# Substitutions in a minibinder against ribosomal RNA large subunit methyltransferase H

The surface this binder covers is a mostly helical patch of hydrophobic side chains, bordered by loops and by charged residues of both signs. It belongs to ribosomal RNA large subunit methyltransferase H from Robiginitomaculaceae. All structures and outcomes here are computed, so each verdict reflects a predicted interface score and no measured affinity.

Target sequence: MKIFIRCGGVIRSGSERELIDEYLKRASGLVQNCGIHSIVEQQVDLRKFDSRAAGTRKLFEDISAGSQIIAMDERGKDLTSRKISQFIQSQSLDGCPALYFVIGGADGFDPEFIPNNARKWSLGSQTWPHKLLRAMLCEQMYRALSILSGSPYHRD

Starting binder, 78 residues: HRRRRRRLERLIRRLLSRFERRLRDFGDDDGEDLLRDFSRFLQAAFEDAFDDDDFDDDDDLVRQLQNIFEYWLRRLRQ

Co-folded model of the target and the binder:
Amino acid sequence: MKIFIRCGGVIRSGSERELIDEYLKRASGLVQNCGIHSIVEQQVDLRKFDSRAAGTRKLFEDISAGSQIIAMDERGKDLTSRKISQFIQSQSLDGCPALYFVIGGADGFDPEFIPNNARKWSLGSQTWPHKLLRAMLCEQMYRALSILSGSPYHRD
Amino acid sequence: HRRRRRRLERLIRRLLSRFERRLRDFGDDDGEDLLRDFSRFLQAAFEDAFDDDDFDDDDDLVRQLQNIFEYWLRRLRQ
């Protein structure tokens, strides 16, 4: 199973870029121990689109059949790190080809263009700036994979 | 500008000290790594706010820094 973190907007530099790169590197070091092929970021340049609707449609394009879609939404379910870990494991065991974690750009999603079959998750139910949310999600992916691999990073 | 920056830096130091005290309650050898990572998230939020020249509302940044702190505290317990 592959994991994609698909994000509206391009982060080229700065503290969030450094955090994202570091957590993705740490997570990528764990994937072979978890039955995961890869974890990668997909940045979508939203400046090419003239509406939030067009940008949102692009963010949900080219998703393979049978893949699971998780839209990051402040009103979504706030799962514990252990529950996120259990979800990743169950989808891998069920033969899911990919998980797509999708983050909107600075203006968020157009809710009319979020697929009806997408799950909606949040990180702590607060509104986060989109760059910070991306870094936080990458930290959560590292933590969830650490739980699956038996790494000591997560504490109960 | 400079007075606002100093006040916000004092808040960051206070949040770091509060988080470090909670880490000691867990008696964890990995506490320094968690404190460093928490500090990096606080700094990222602080730098983003100051890259915006129209940042006049300290209450929004204070709320974001406090939200990061509460998020990381929950992570210690989960």
């Amino acid at each position: 199973m592959k994991i994609f973190i698909r994000c509206g907007g391009v982060i080229r530099s700065g503290s969030e870029r450094e955090l994202i790169d570091e957590y993705l590197k740490r997570a990528s070091g764990l994937v072979q121990n978890c039955g995961i092929h890869s974890i990668v970021e997909q940045q979508v340049d939203l400046r090419k689109f003239d509406s939030r609707a067009a940008g949102t449609r692009k963010l949900f394009e080219d998703i393979s059949a049978g893949s699971q879609i998780i839209a990051m939404d402040e009103r979504g379910k706030d799962l514990t790190s252990r529950k996120i870990s259990q979800f990743i494991q169950s989808q891998s065991l069920d033969g899911c080809p990919a998980l797509y974690f999708v983050i909107g750009g600075a203006d968020g999603f157009d809710p009319e263009f979020i697929p009806n079959n997408a799950r909606k998750w949040s990180l702590g139910s607060q509104t986060w700036p989109h760059k910070l949310l991306r870094a936080m999600l990458c930290e959560q992916m590292y933590r969830a994979l650490s739980i699956l691999s038996g790494s000591p990073y997560h504490r109960d | 500008h400079r007075r606002r920056r100093r006040r916000l830096e004092r808040l960051i130091r206070r949040l770091l000290s509060r988080f470090e005290r909670r880490l000691r309650d867990f008696g964890d050898d990995d506490g320094e790594d968690l404190l460093r990572d928490f500090s990096r998230f606080l700094q990222a939020a602080f730098e983003d706010a100051f890259d915006d020249d129209d940042f006049d509302d300290d209450d929004d940044l204070v709320r974001q820094l406090q939200n990061i702190f509460e998020y990381w505290l929950r992570r210690l317990r989960q």

The binder docks through its second and third helices. Helix 2 lies along target Ser15, Leu19 and Tyr23, while helix 3 covers target Trp128, Met136 and Arg143. Each variant is made from the parent, meaning the best design so far, and compared with it.

## Variant 1: R40K/F41L

With R40K/F41L, predicted affinity falls sharply. Both positions are in helix 2. Binder Phe41 nestles among target Leu19, Tyr23, Leu132, Ala135, Met136 and Glu139, and the smaller leucine lets go of Tyr23, Ala135 and Glu139. Binder Lys40 stays against target Leu19 but lacks the arginine's salt bridge to Glu22. Either loss could contribute.

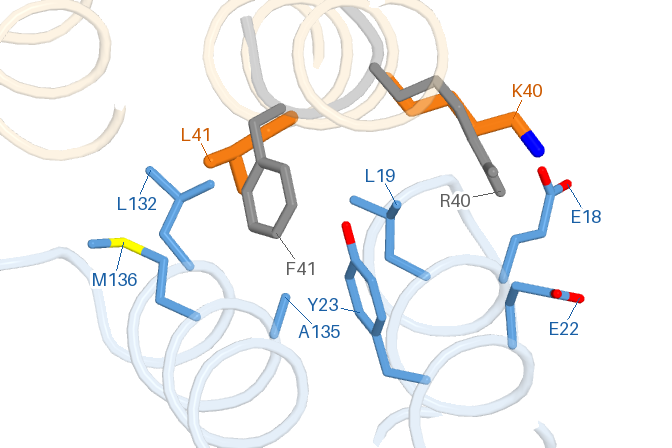
F41L and R40K with target Leu19, Glu22, Tyr23 and Ala135, showing old side chains in gray, new ones in orange and target residues in blue. In every panel, a dashed line is a polar contact in that particular model; the description keeps to bonds found in a majority of the models.

## Variant 2: F41W/R74L

F41W/R74L scores below the parent. The pose shifts, and binder Trp41 moves toward target Ser15 and Glu16, hydrogen bonding to the latter, which suggests the indole is too bulky for the original site. Binder Arg40 loses its hold on target Leu19 and Glu22. In helix 3, Arg74 only grazes the target, and leucine finds no lasting contact.

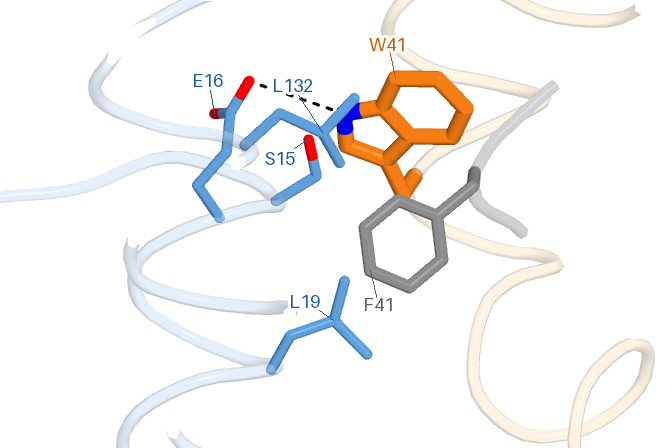
F41W with target Ser15, Glu16, Leu19 and Leu132, the old binder laid onto the new pose.

## Variant 3: F41L/R75E

F41L/R75E comes out behind in the prediction. Binder Leu41 again misses target Tyr23, Ala135 and Glu139. In helix 3, Glu75 turns a like-charge pairing with target Arg143 into a salt bridge and hydrogen bonds to Ser81 and Gln140. That looks favorable, but apparently does not make up for the thinner packing at position 41.

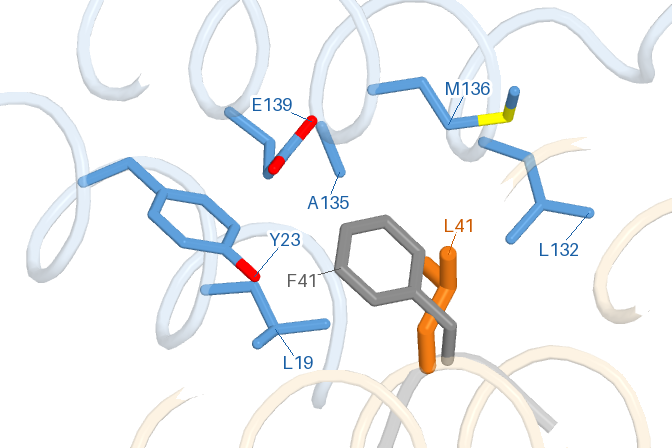
F41L with target Leu19, Tyr23, Leu132, Ala135, Met136 and Glu139.

## Variant 4: D28N/F41M

D28N/F41M leaves predicted affinity about unchanged. Binder Met41 gives up target Tyr23 and Glu139 but, unlike leucine, still reaches Ala135, so a long, flexible nonpolar chain seems an adequate stand-in for the ring. In the binder's loop, Asn28 drops the aspartate's salt bridge to target Arg155. Ties are not carried forward, so the starting design remains the parent.

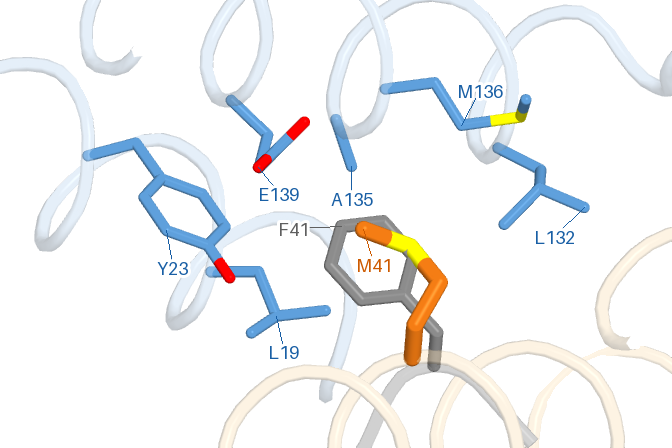
F41M with target Leu19, Leu132, Ala135 and Met136.

## Variant 5: D37N/F41Y

The D37N/F41Y variant underperforms in silico. Binder Tyr41 hydrogen bonds to the backbone of target Ala135 but loses Tyr23 and Glu139. Nearby in helix 2, Asn37 keeps the hydrogen bond to target Tyr23, while the salt bridge to Arg26 passes to binder Asp33. Placing a hydroxyl in a greasy site may be costly, though neither substitution is isolated.

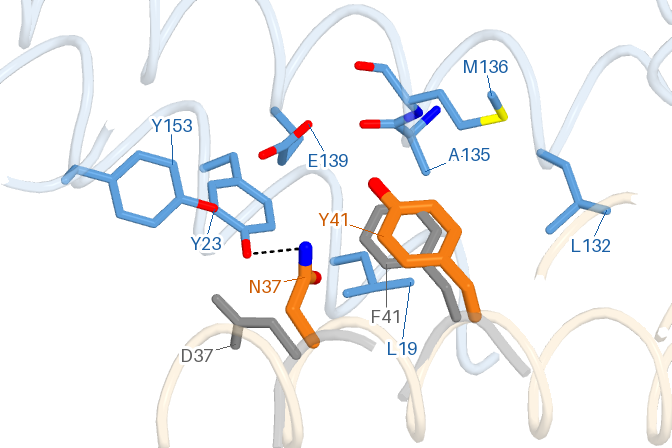
F41Y and D37N with target Leu19, Tyr23, Ala135 and Met136.

## Variant 6: R22Y/D28G

R22Y/D28G scores level with the parent. Binder position 22, in helix 1, makes no persistent contact as either residue. Gly28 merely brushes target Arg155, and binder Arg40 loses its pairing with target Glu22. As in variant 4, both salt bridges appear dispensable.

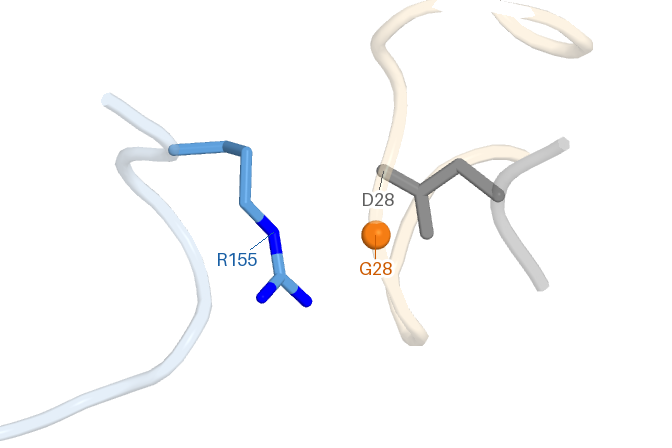
D28G with target Arg155.

## Variant 7: R36S/R75Y

Predicted affinity holds steady with R36S/R75Y. Ser36 in helix 2 removes a positive charge near target Arg26. Binder Tyr75 removes another beside target Arg143, rests against that residue and hydrogen bonds to Glu139 and Gln140. Any benefit may be offset elsewhere, as binder Leu34 leaves target Tyr153 and binder Gln78 leaves target Thr80.

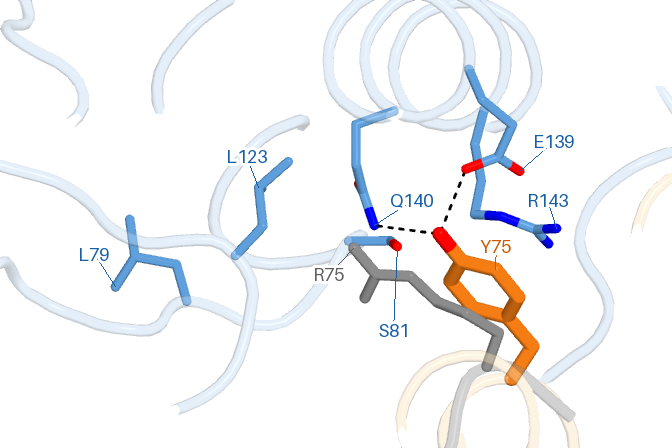
R75Y with target Glu139, Gln140 and Arg143.

## Variant 8: S17D/I68V

S17D/I68V ties with the parent in the prediction. Position 17 in helix 1 stays off the interface. In helix 3, Ile68 touches target Trp128 and Leu132, whereas valine, a carbon shorter, keeps only Trp128. This small trim seems tolerated.

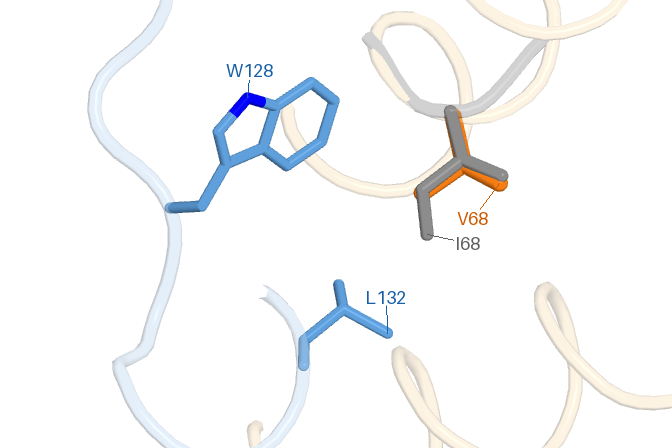
I68V with target Trp128 and Leu132.

## Variant 9: D37E/A44N

D37E/A44N is far inferior by the score. No reliable docked arrangement emerges, so there are no new contacts to read. In the parent, binder Asp37 engages target Tyr23 and Arg26, and Ala44 in helix 2 sits against target Ser15. Both replacements are larger and might crowd the helix off the surface, but that is conjecture.

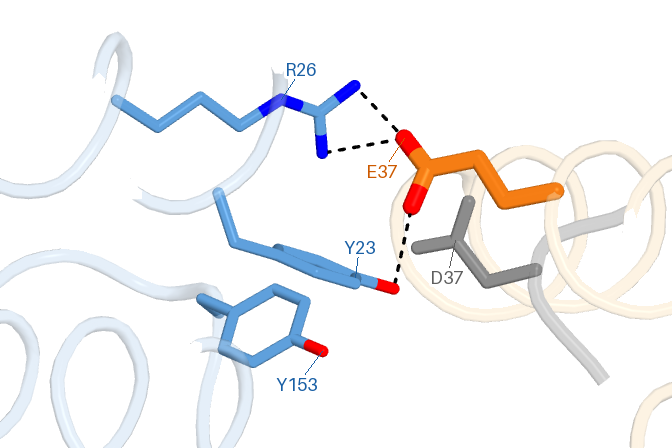
D37E with target Tyr23, Arg26 and Tyr153.

## Variant 10: D30E/L34Y

D30E/L34Y makes no appreciable difference in silico. At the start of helix 2, Glu30 trades a glancing contact with target Arg155 for one with Pro152. Binder Tyr34 keeps the leucine's contact with target Tyr153 and extends to Arg143, yet the added surface brings no evident gain.

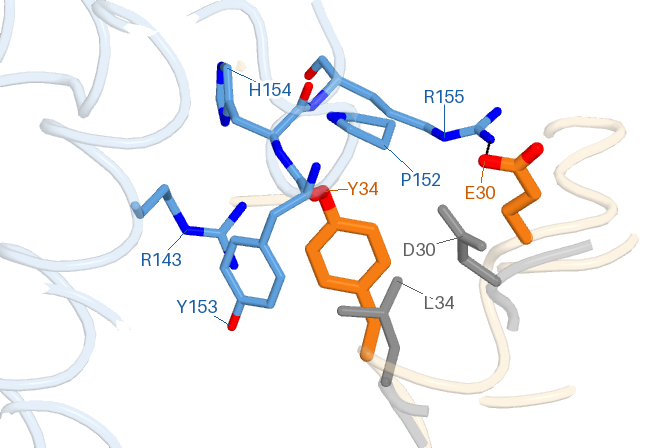
L34Y and D30E with target Arg143, Pro152, Tyr153 and Arg155.

## Variant 11: R36K/Q64E

R36K/Q64E comes out even with the parent by the score. Binder Lys36 no longer sits close to target Arg26, and Glu64 in helix 3 leans on target Pro129 as glutamine does. That contact probably depends more on shape than on charge.

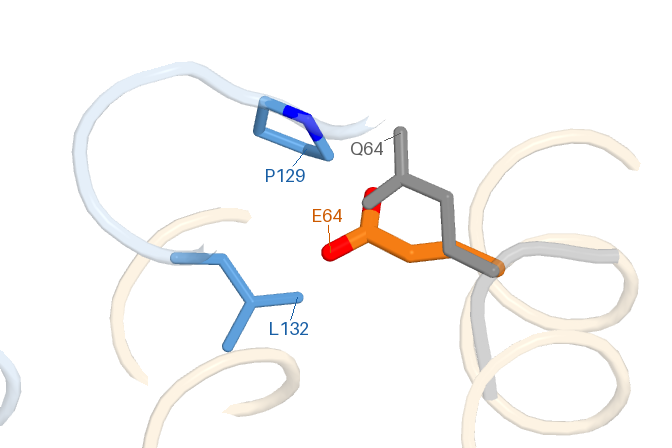
Q64E with target Pro129 and Leu132.

## Variant 12: A45S/Y71Q

Predicted affinity falls steeply with A45S/Y71Q, and the binder cannot be placed with confidence. In the parent, Tyr71 of helix 3 lies against target Leu123, Trp128 and Met136 and hydrogen bonds to Gln140. Glutamine cannot supply that broad aromatic face, which is the likelier cause. Ala45 in helix 2 has no stable target contact, although serine there could disturb the binder's own packing.

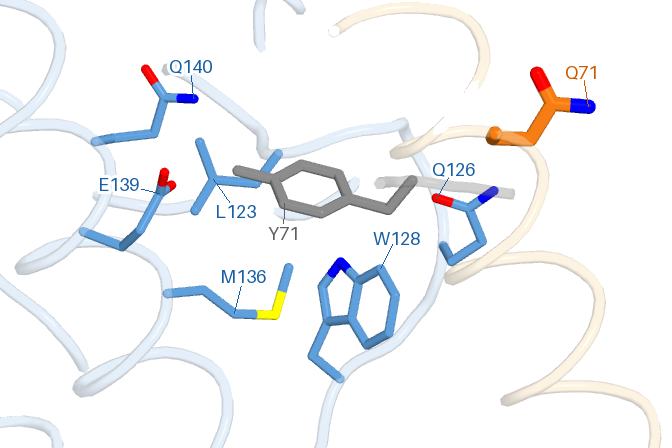
Y71Q with target Leu123, Trp128, Met136 and Gln140, the variant laid onto the earlier design's pose.

## Variant 13: D30E/R40K

D30E/R40K scores about the same as the parent. Binder Lys40 keeps target Leu19 while losing both the attraction to Glu22 and the repulsion from Arg26. Binder Glu30 settles against target Pro152, and binder Phe26 against target Arg155. Since lysine is tolerated here, the drop in variant 1 more likely reflects F41L or that particular combination.

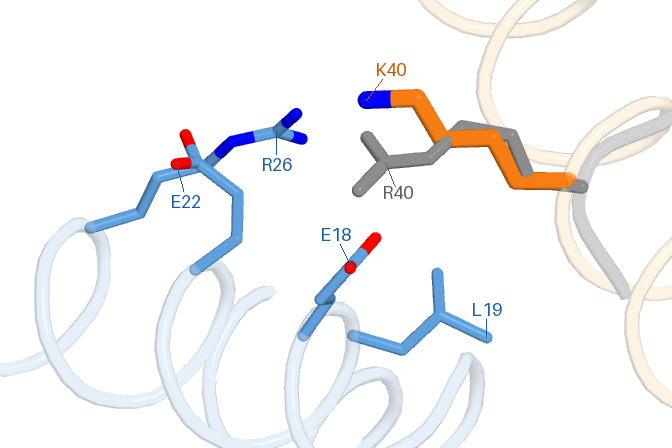
R40K with target Glu18, Leu19, Glu22 and Arg26.

## Variant 14: D37S/R75L

With D37S/R75L, predicted affinity rises, and this variant becomes the parent. Binder Ser37 gives up the aspartate's bonds to target Tyr23 and Arg26, while binder Leu75 removes the positive charge beside target Arg143. Both new side chains only skim the surface.

Their neighbors gain contacts: binder Tyr71 reaches target Gly124, binder Trp72 meets target Met136, and binder Gln78 hydrogen bonds to the backbone of target Ser81. Helix 3 may be seating better. Charge relief alone is an incomplete explanation, because the variants with Glu75 and Tyr75 share it without improving.

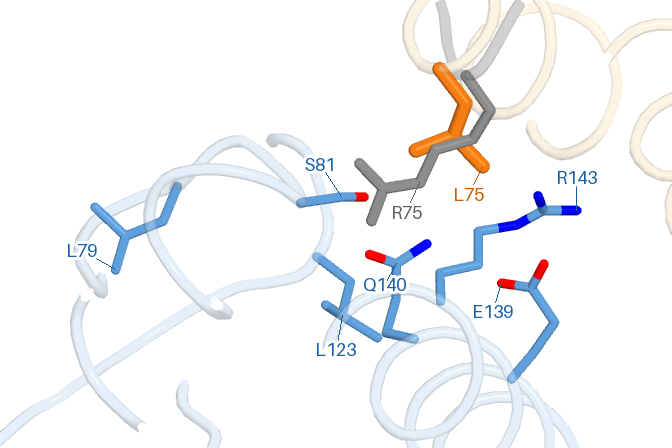
R75L with target Ser81, Glu139, Gln140 and Arg143.

## Variant 15: R40Q/W72V

R40Q/W72V comes out far behind the new parent in the prediction. Binder Gln40 still touches target Leu19, but Val72 in helix 3 cannot reach target Met136 as tryptophan does. Binder Phe41 also loses target Tyr23, and binder Tyr71 loses target Gly124. Removing the large ring probably loosens the hydrophobic core, though R40Q may share the cost.

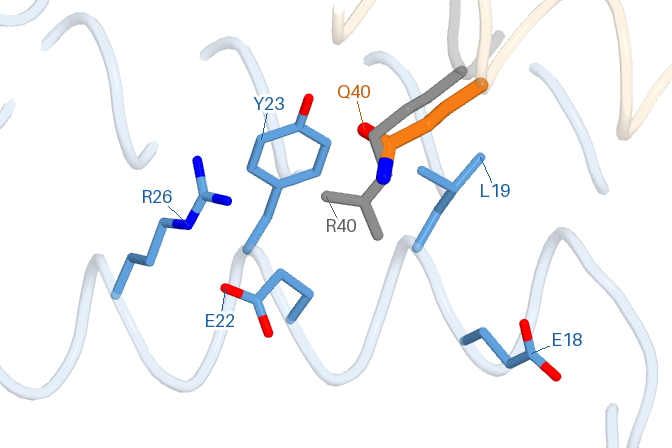
R40Q with target Leu19, Glu22, Tyr23 and Arg26.

## Variant 16: D28N/D48S

D28N/D48S outperforms the parent in silico, and both substitutions are carried forward. Asp48 in helix 2 holds a negative charge against target Glu16, and serine replaces that repulsion with a hydrogen bond. Binder Trp72 also picks up target Glu139. Position 28 has no lasting contact in either this variant or its parent, so D48S is the more plausible source of the gain.

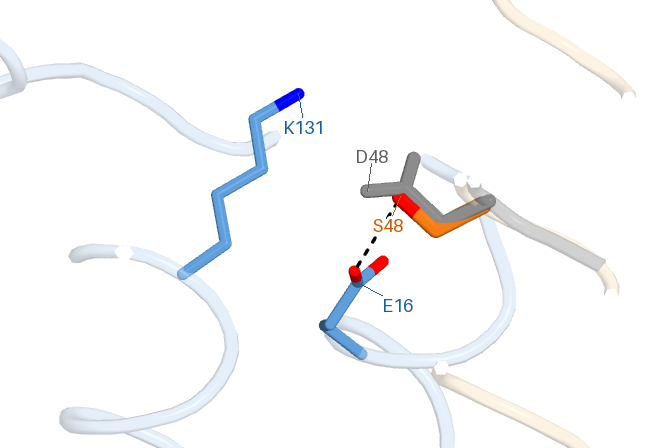
D48S with target Glu16 and Lys131.

## Variant 17: L34M/Q64V

L34M/Q64V is on a par with the parent by the score and is not kept. Binder Met34 lies against target Arg143 as leucine does, and binder Val64 retains target Pro129 but not Leu132. Binder Tyr71 gains a hydrogen bond to target Gln140 while binder Asp33 loses its salt bridge to target Arg143, changes that may cancel.

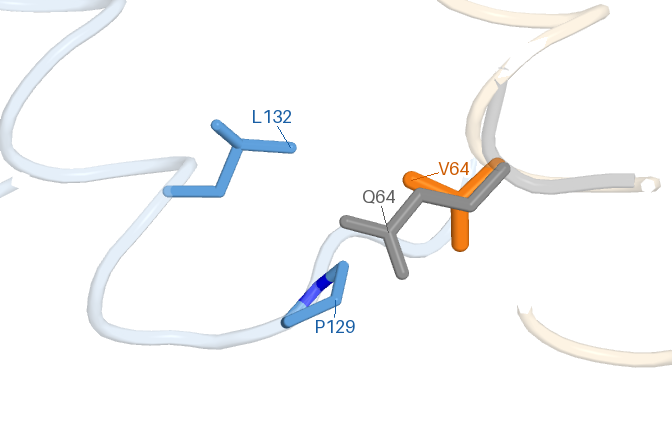
Q64V with target Pro129 and Leu132.

## The resulting design: D28N/D37S/D48S/R75L

The best design overall is variant 16, which scores far above the start and has a confidently predicted interface.

Final sequence: HRRRRRRLERLIRRLLSRFERRLRDFGNDDGEDLLRSFSRFLQAAFESAFDDDDFDDDDDLVRQLQNIFEYWLRLLRQ

In this model, target Arg143 takes a salt bridge from binder Asp33 and a hydrogen bond from binder Ser37. Asp33 also pairs with target Arg26, and binder Arg74 with target Asp78.

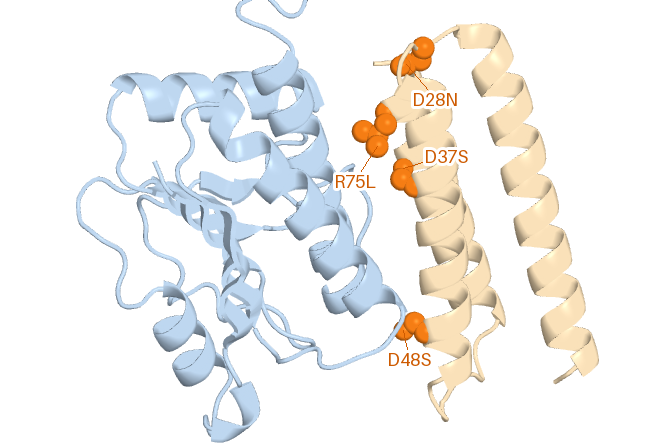
The whole final complex, with the target in pale blue, the binder in pale orange and side chains that differ from the start as orange spheres.

## What this target wants from a binder

The predictions favor a hydrophobic core of binder Phe41, Tyr71 and Trp72 over target Leu19, Trp128, Leu132 and Met136. Position 41 suits phenylalanine or methionine, both nonpolar and able to reach target Ala135, while positions 71 and 72 appear to need large aromatics. Because substitutions come in pairs, these assignments are inferences.

Around that core, the predictions favor uncharged residues at several binder positions: a small hydrogen-bonding side chain at 48, facing target Glu16, and serine at 37 together with leucine at 75, near target Arg143. Binder positions 28, 30, 34, 36 and 64 tolerate the changes tried, and several outlying salt bridges seem optional.

The models argue against leucine, tryptophan or tyrosine at binder position 41, against shrinking 71 or 72, and against enlarging 37 and 44 together. They favor keeping the core filled and easing like-charge contacts at its rim.